# Tuning a nanobody against L-2-amino-thiazoline-4-carboxylic acid hydrolase

The target is L-2-amino-thiazoline-4-carboxylic acid hydrolase from a Gammaproteobacteria bacterium, possibly a single domain of the enzyme.

Target sequence: MKDDALRTELEGANANRAVLYYLIFVEVRNALGEDRAIEIMKRAIYQRGSETSLPIKQFSPNRIRELGEYHVKHSAGGGKLFNPEIQRLDDSAFEVLNTTCPLKQAWIDYGLTDAEVALMCDIGSAIDYGKFEGAGFTFEVDTWKPGKRGCCTLKAYAATRSEDAH

Its site is a largely helical surface, approached by a nanobody (VHH) of 118 residues.

Starting nanobody: QVQLQESGGGLVQPGGSLRLSCIASGRTDSIISMGWFRQVPGKERTFVSGIGLGNGETYYVNSVKGRFTISRDRAKNTVYLQMNSLKPEDTAVYYCAAILKYSRQTYWGQGTQVTVSS

Here is the predicted structure of the unmutated complex.
Amino acid sequence: MKDDALRTELEGANANRAVLYYLIFVEVRNALGEDRAIEIMKRAIYQRGSETSLPIKQFSPNRIRELGEYHVKHSAGGGKLFNPEIQRLDDSAFEVLNTTCPLKQAWIDYGLTDAEVALMCDIGSAIDYGKFEGAGFTFEVDTWKPGKRGCCTLKAYAATRSEDAH
Amino acid sequence: QVQLQESGGGLVQPGGSLRLSCIASGRTDSIISMGWFRQVPGKERTFVSGIGLGNGETYYVNSVKGRFTISRDRAKNTVYLQMNSLKPEDTAVYYCAAILKYSRQTYWGQGTQVTVSS
């Protein structure tokens, strides 16, 4: 009962953030064009992600298994918002599929087309780039596109060179 | 472009308290988060606590939750770590860290020694 209420509030906060991202994007696109709007949005979202990078810096640049275990353990809503599913976890790589995403669902519910949802997932992925790159990892996101199961897949990799061995 | 200076370390008995300070100078308007790491000789530097300077969100490693409190004074560009109920395992060099906007690099202070011993 209380857990359901807290999860509902957390989903609502994420949905509100998602809709606001879209509405701000539309206003910036109308004023400055699409390429500029994407750049502006990604820069802002990247910075927010970077604000959250310090805890995982402890695993940088090569403690990938520990990074992945930490990420999954600290997934939002006790793992119930994104329902992460590990695709790969070893000393070289951490890959995780978010099987659900409250942001994507909010955009669908708001009436965005598949192309618009895919664009917003691409823009929103800047938060993960900020977090993981800000901590010093090699990182990429396979963002959602029509036909992909779930939502985005986060991928972090060990670097071939490191300032600190271990 | 940003310089960090720690202070407040020292020798204290188990159960005692210390307050660390980290003063930032230079391009301080670019700082988006600050925090503390610690290092024991022969081991890697590990995360202790952090604070996001945009919204004030705080982070702690589990071993210090309830004992350490991070806070900030935005006007003085200073972050504090109040360390209570100190234990011998808290003995380390404590480093201030900063993340700047538009940078992938972590900026570090020189460190301040904390020793918890009878």

The site centres on the target's stretch from R43 to Q58, where charged and polar side chains surround the nonpolar L54 and P55. Target R63 and the region around target E133 also take part. Numbering runs sequentially along each chain rather than by an antibody scheme, and mutations always refer to the binder.

Every structure and binding outcome here is computed, and none comes from a measurement. Each design is made from, and compared with, the baseline: the best design so far, initially the starting nanobody.

## 1. G35L, Y59L, K101N and R104H

What happens when G35L, Y59L, K101N and R104H are made together?

Predicted affinity is far lower, and the baseline stays. Beforehand, binder Y59, K101 and R104 rest against target P55, Q47 and E133 respectively, while binder G35 grazes target L54. The mutant cannot be placed reliably on the target, and no single mutation can be blamed.

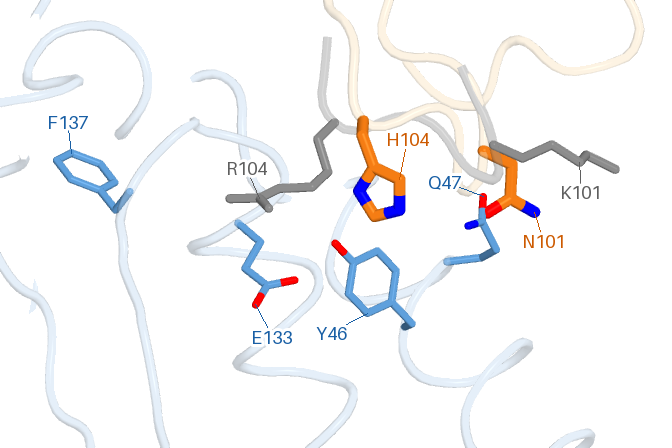
R104H and K101N, laid onto the baseline pose near target Y46, Q47, E133 and F137, with old side chains gray, new ones orange and target residues blue. These views use one predicted model apiece and draw its polar contacts as dashes; a bond that most other predictions lack is treated as absent in the text.

## 2. I32N, S33Y, G54N and Y102E

How does the combination of I32N, S33Y, G54N and Y102E fare?

It is predicted to impair binding severely and is discarded. In the baseline, binder I32 lies against target S50 and E51, binder S33 and G54 skim that same glutamate, and binder Y102 meets target R43. No dependable pose emerges afterwards. Crowding near target E51 is one possible cause, but the mutations cannot be separated.

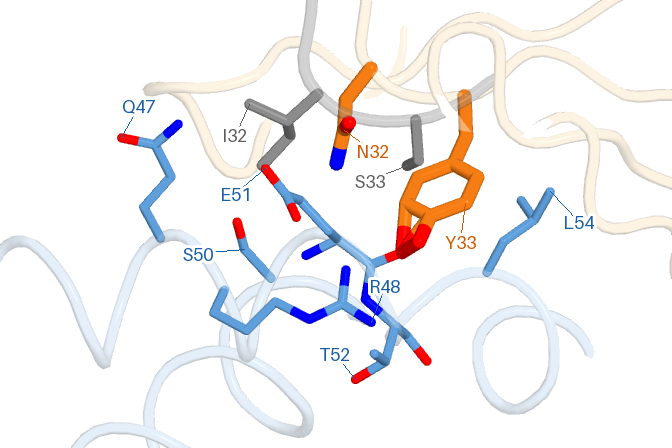
S33Y and I32N beside target Q47, S50, E51 and L54.

## 3. Y102D

What does Y102D do in CDR3?

The mutation is predicted to be neutral and is not kept. The tyrosine leans on target R43, whereas aspartate finds no lasting partner, despite a charge complementary to arginine. Elsewhere, binder Y59 picks up contact with target T52. An opposite charge nearby does not guarantee a salt bridge.

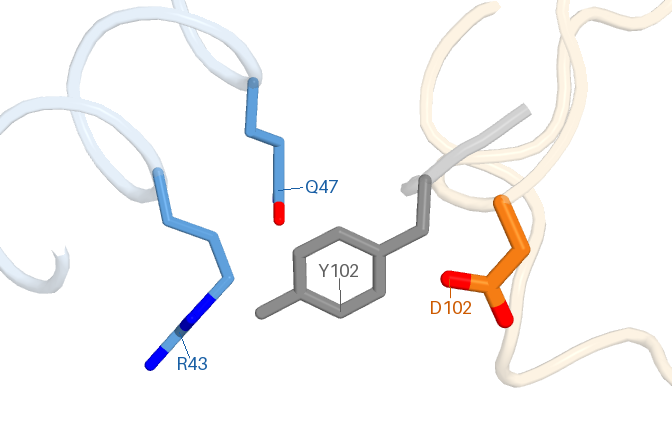
Y102D with target R43 and Q47.

## 4. I32V

Does removing one carbon in CDR1, through I32V, matter?

Yes, the design is predicted to bind more tightly and becomes the baseline. Valine keeps the isoleucine's contacts with target S50 and E51 and adds target Q47. Binder Y102 also gains a hydrogen bond to the backbone of target R43 and contact with target Y46. The smaller nonpolar side chain may let both loops settle better against the helix.

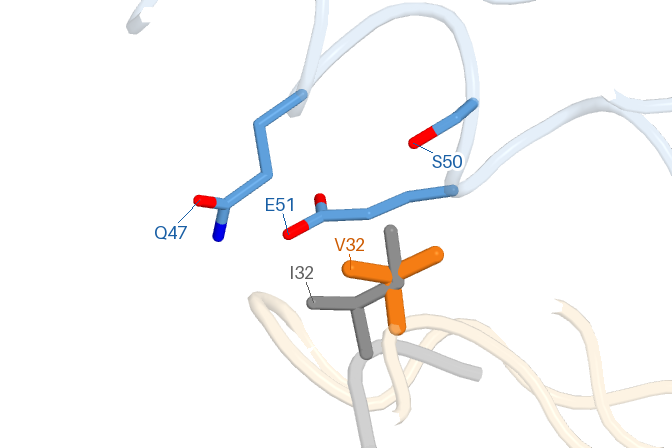
I32V against target Q47, S50 and E51.

## 5. Y102F

What follows when Y102F removes the ring's hydroxyl?

Predicted affinity is about the same, so the baseline keeps tyrosine. Phenylalanine gives up the hydrogen bond to the backbone of target R43 but still lies against target R43 and Y46. That bond apparently contributes little, perhaps because water can satisfy the same groups.

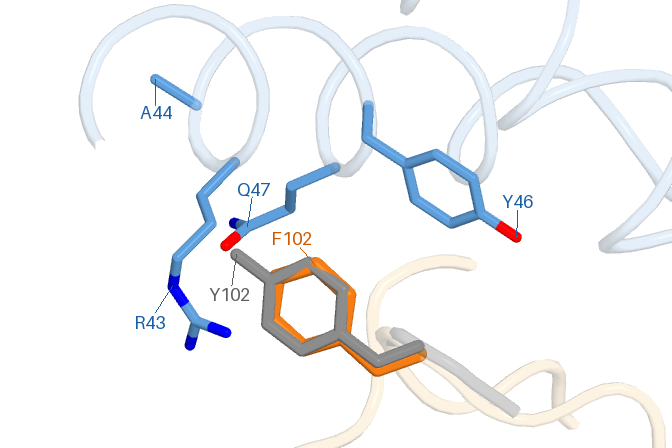
Y102F near target R43, A44, Y46 and Q47.

## 6. Y59A

How does the interface respond to Y59A in CDR2?

The modelled interface deteriorates, and the mutation is dropped. Tyrosine sits against target P55, a common pairing of aromatic and proline rings, while alanine hardly reaches it. The lost nonpolar contact is a plausible cause.

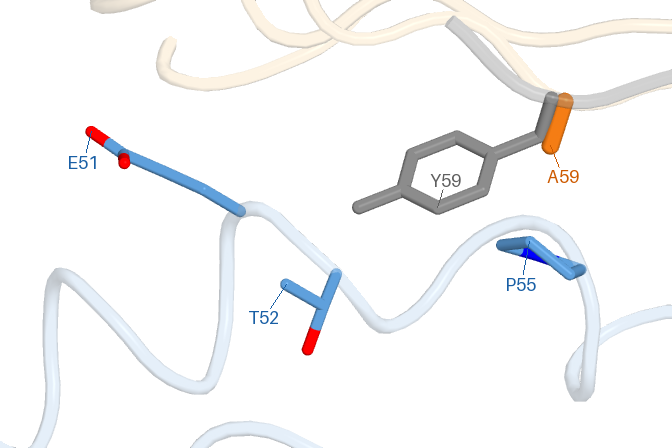
Y59A with target E51, T52 and P55.

## 7. S33L

What is the effect of S33L in CDR1?

It is predicted to be strongly deleterious, so serine stays. Binder S33 fits against target E51 and L54, and with leucine the nanobody has no trustworthy pose. Although the target's leucine offers a nonpolar partner, there may be too little room for a side chain this long.

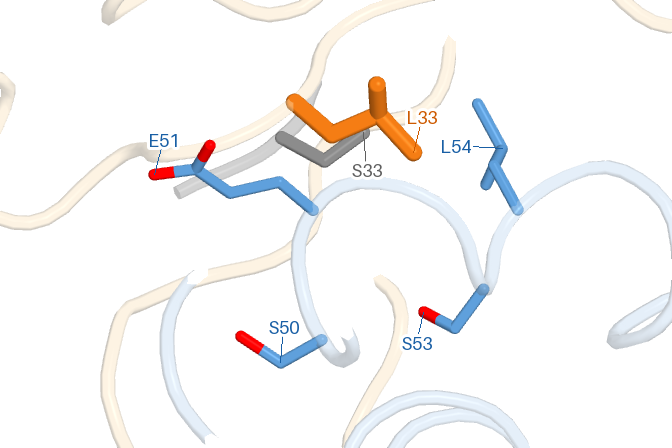
S33L beside target S50, E51, S53 and L54.

## 8. V32F, G35K, G52N and S103D

What comes of changing all three CDRs with V32F, G35K, G52N and S103D?

This design is predicted to bind far more weakly and is set aside. In the baseline, binder V32 contacts target Q47, S50 and E51, while binder G35, G52 and S103 just brush target L54, E51 and G134 respectively. Every replacement is larger, so crowding is plausible, but the mutant's placement is uncertain and the cause remains open.

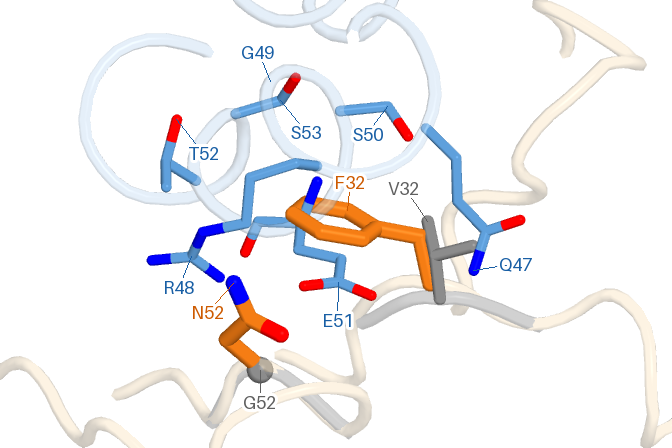
V32F and G52N, laid onto the baseline pose along target Q47 to S53.

## 9. Y59T

How does Y59T compare with the baseline?

The modelled interface is essentially unchanged in quality, and tyrosine is retained. Threonine preserves the contact with target P55, so an aromatic ring seems dispensable here. A salt bridge between binder E44 and target R63, seen in the starting complex, also reappears.

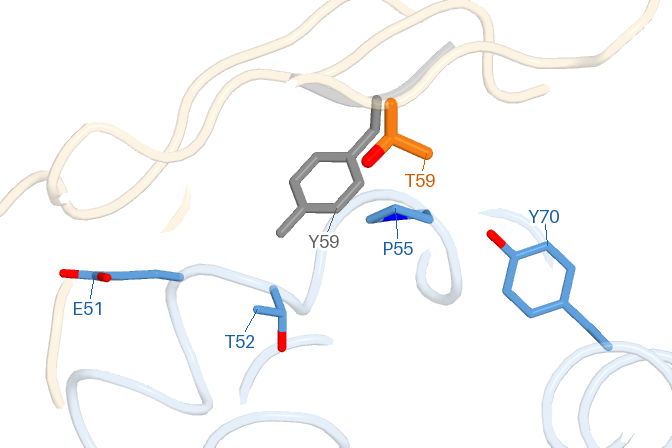
Y59T with target E51, T52, P55 and Y70.

## 10. Y59I

What about Y59I at the same position?

Predicted affinity is much lower, and the baseline holds. Isoleucine still touches target P55, as tyrosine does, while binder K101 loses its contact with target Q47. The local contacts do not explain so large a drop, especially since threonine, also branched near the backbone, is tolerated.

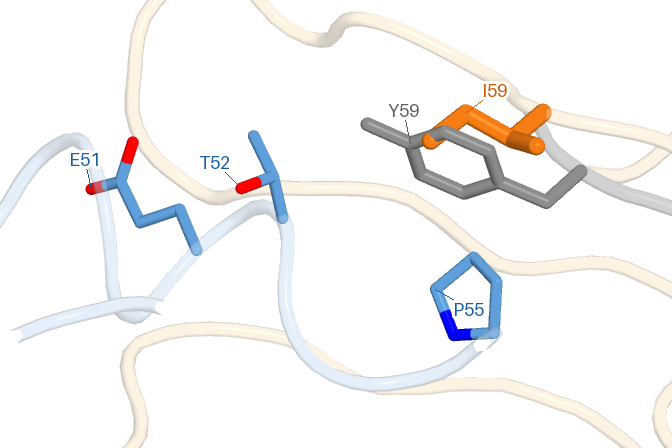
Y59I near target E51, T52 and P55.

## 11. V32Q

What happens when V32Q offers an amide to the polar side chains of the target helix?

The mutation is predicted to impair binding greatly, so valine remains. Valine nestles against target Q47, S50 and E51, whereas the glutamine design has no convincing pose. This position seems to prefer a compact nonpolar group, which can rest on the carbon atoms of even polar neighbours.

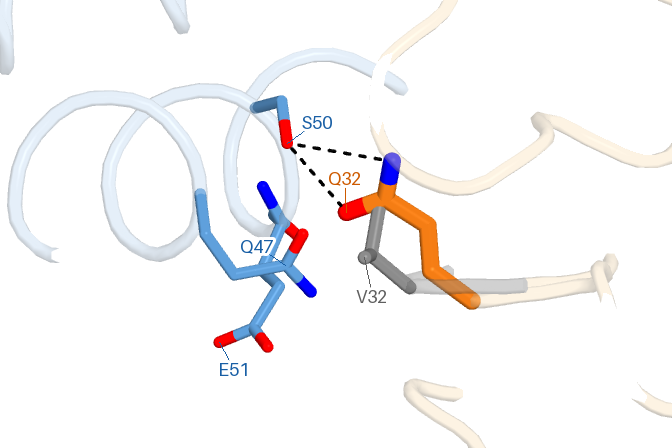
V32Q against target Q47, S50 and E51.

## 12. N55D

How does adding a negative charge to CDR2 with N55D turn out?

The design is predicted to bind more weakly and is not carried forward. Asparagine only grazes target R48. Aspartate forms a salt bridge with it but also sits close to the negative target E51. That repulsion, perhaps with the cost of shedding water, may outweigh the new pairing.

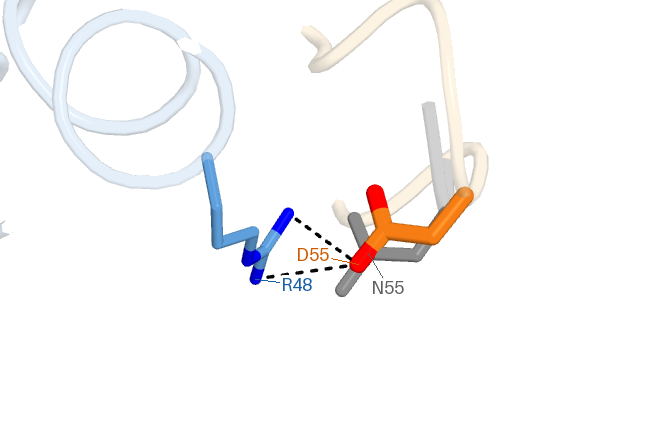
N55D with target R48.

## 13. R104M

What does R104M, a long but uncharged replacement in CDR3, do?

The modelled interface deteriorates sharply, and arginine stays. Binder R104 lies along target E133 and hydrogen-bonds to the backbone of target F137. With methionine, no reliable complex is predicted. Length alone seems insufficient, which suggests a role for arginine's charge or hydrogen-bond donors.

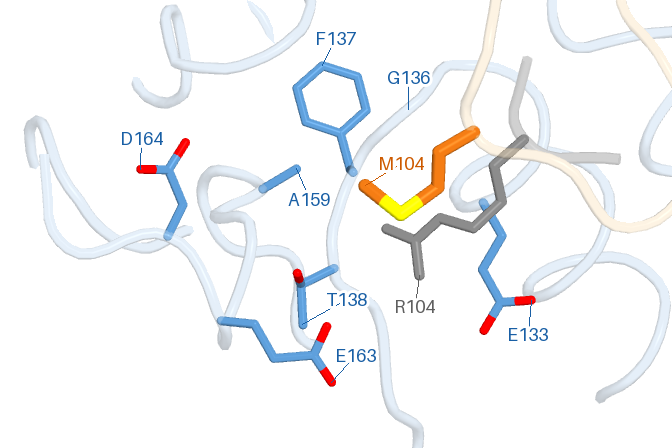
R104M among target E133, G136, F137 and T138.

## 14. N55S

What is the result of shortening a CDR2 side chain with N55S?

It is predicted to improve binding, and the baseline now carries I32V and N55S. In place of asparagine's faint contact with target R48, serine hydrogen-bonds to target E51. The backbone of binder G54 also bonds to that glutamate, binder Y59 reaches target T52, and binder E44 regains its salt bridge with target R63. A small neutral donor appears to suit the carboxylate better than asparagine or aspartate does.

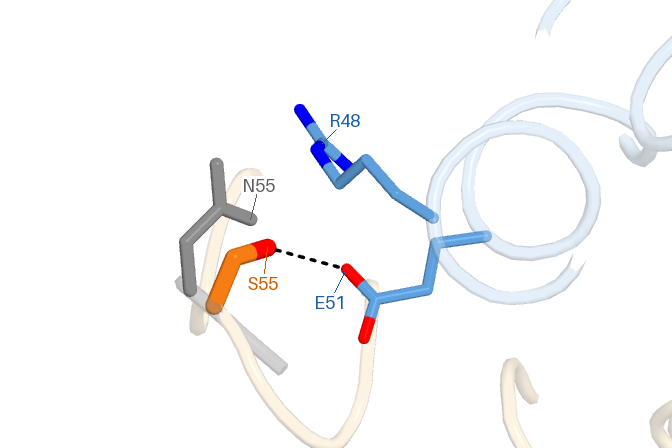
N55S with target R48 and E51.

## 15. L53M

Does L53M, in the same loop, make a difference?

The change is predicted to be neutral and is not adopted. Leucine has no consistent contact with the target, and methionine only skims target E51. Neither side chain seems to contribute much in this setting.

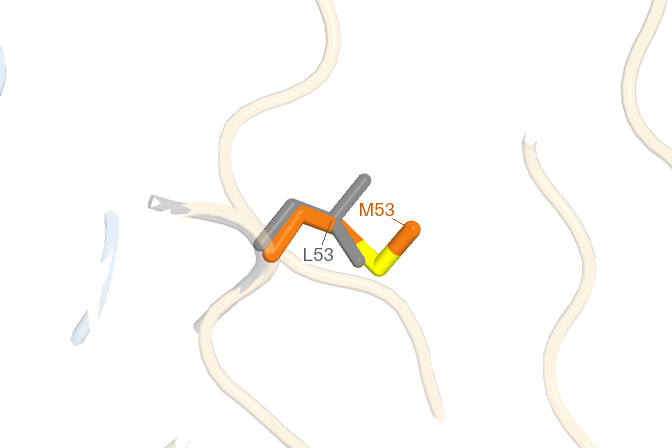
L53M, with no target residue close enough to be drawn.

## 16. R104H

How does R104H behave on its own?

Predicted affinity is lower, so the baseline is unchanged. In this baseline, arginine both rests on target E133 and forms a salt bridge with it. Histidine keeps the contact without the bridge, and binder S33 loses touch with target L54. Being shorter and mostly uncharged, histidine probably replaces only part of what arginine supplies.

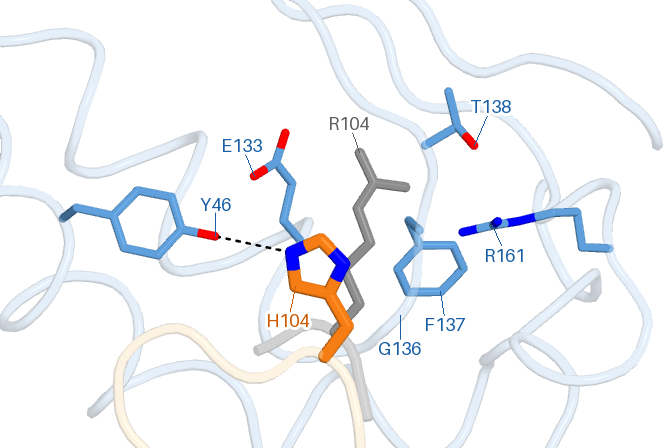
R104H near target Y46, E133, F137 and R161.

## 17. S33V, L53M, G54L and Y102F

What happens when S33V, L53M, G54L and Y102F are combined?

Together they are predicted to be beneficial, and all four enter the baseline. Binder V33 keeps serine's contacts with target E51 and L54. The backbone of binder M53 gains a hydrogen bond to target E51, as does that of binder S55. Binder L54 retains glycine's backbone bond to target E51 and adds packing against target Q47 and E51.

Binder F102 loses the hydrogen bond to target R43 but touches target Q47 as well as R43 and Y46, while binder V32 loses contact with target Q47. L53M and Y102F are each neutral alone, which hints at S33V, G54L or a joint effect, but no design isolates the source.

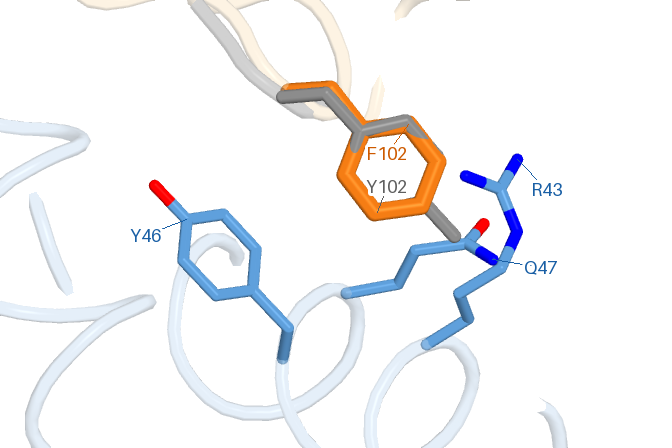
Y102F with target R43, Y46 and Q47.

## What this target wants from a binder

Design 17 is the best overall, carrying I32V, S33V, L53M, G54L, N55S and Y102F. Its predicted affinity is far higher than the starting nanobody's, and its interface is modelled with confidence.

Final nanobody: QVQLQESGGGLVQPGGSLRLSCIASGRTDSIVVMGWFRQVPGKERTFVSGIGMLSGETYYVNSVKGRFTISRDRAKNTVYLQMNSLKPEDTAVYYCAAILKFSRQTYWGQGTQVTVSS

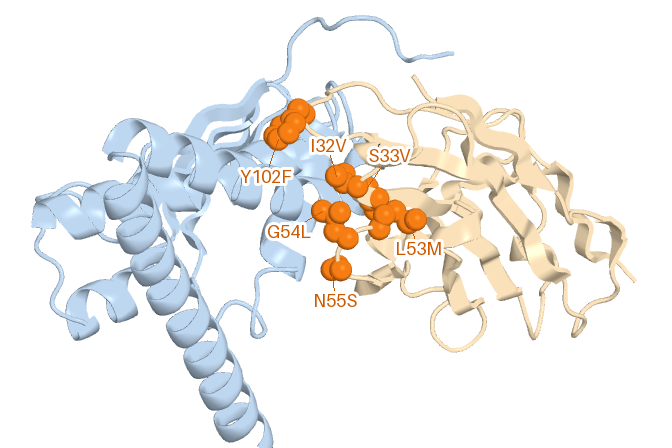
The final complex, with the target pale blue, the binder pale orange and side chains that differ from the start as orange spheres.

The predictions favor surrounding target E51 with neutral hydrogen-bond donors: the backbone of binder residues 53 to 55 and a serine at 55. In CDR1 they favor compact side chains, with valine at 32 and serine or valine at 33. Arginine is the preferred residue among those tried at binder 104, beside target E133 and F137, even though target R161 lies close in the final complex.

Binder F37, F47 and I99 cover target L54, and binder E44 and E57 pair with target R63 and R48 respectively. None of these is mutated, so their value is inferred from contacts alone. Tyrosine or threonine serves at binder 59 against target P55. Binder 102 is more permissive, accepting tyrosine, phenylalanine or aspartate.

The predictions disfavor glutamine at binder 32, leucine at 33, aspartate at 55, alanine or isoleucine at 59, and methionine or histidine at 104. Overall, they favor a snug fit along the helix, with each charge judged against all of its neighbours.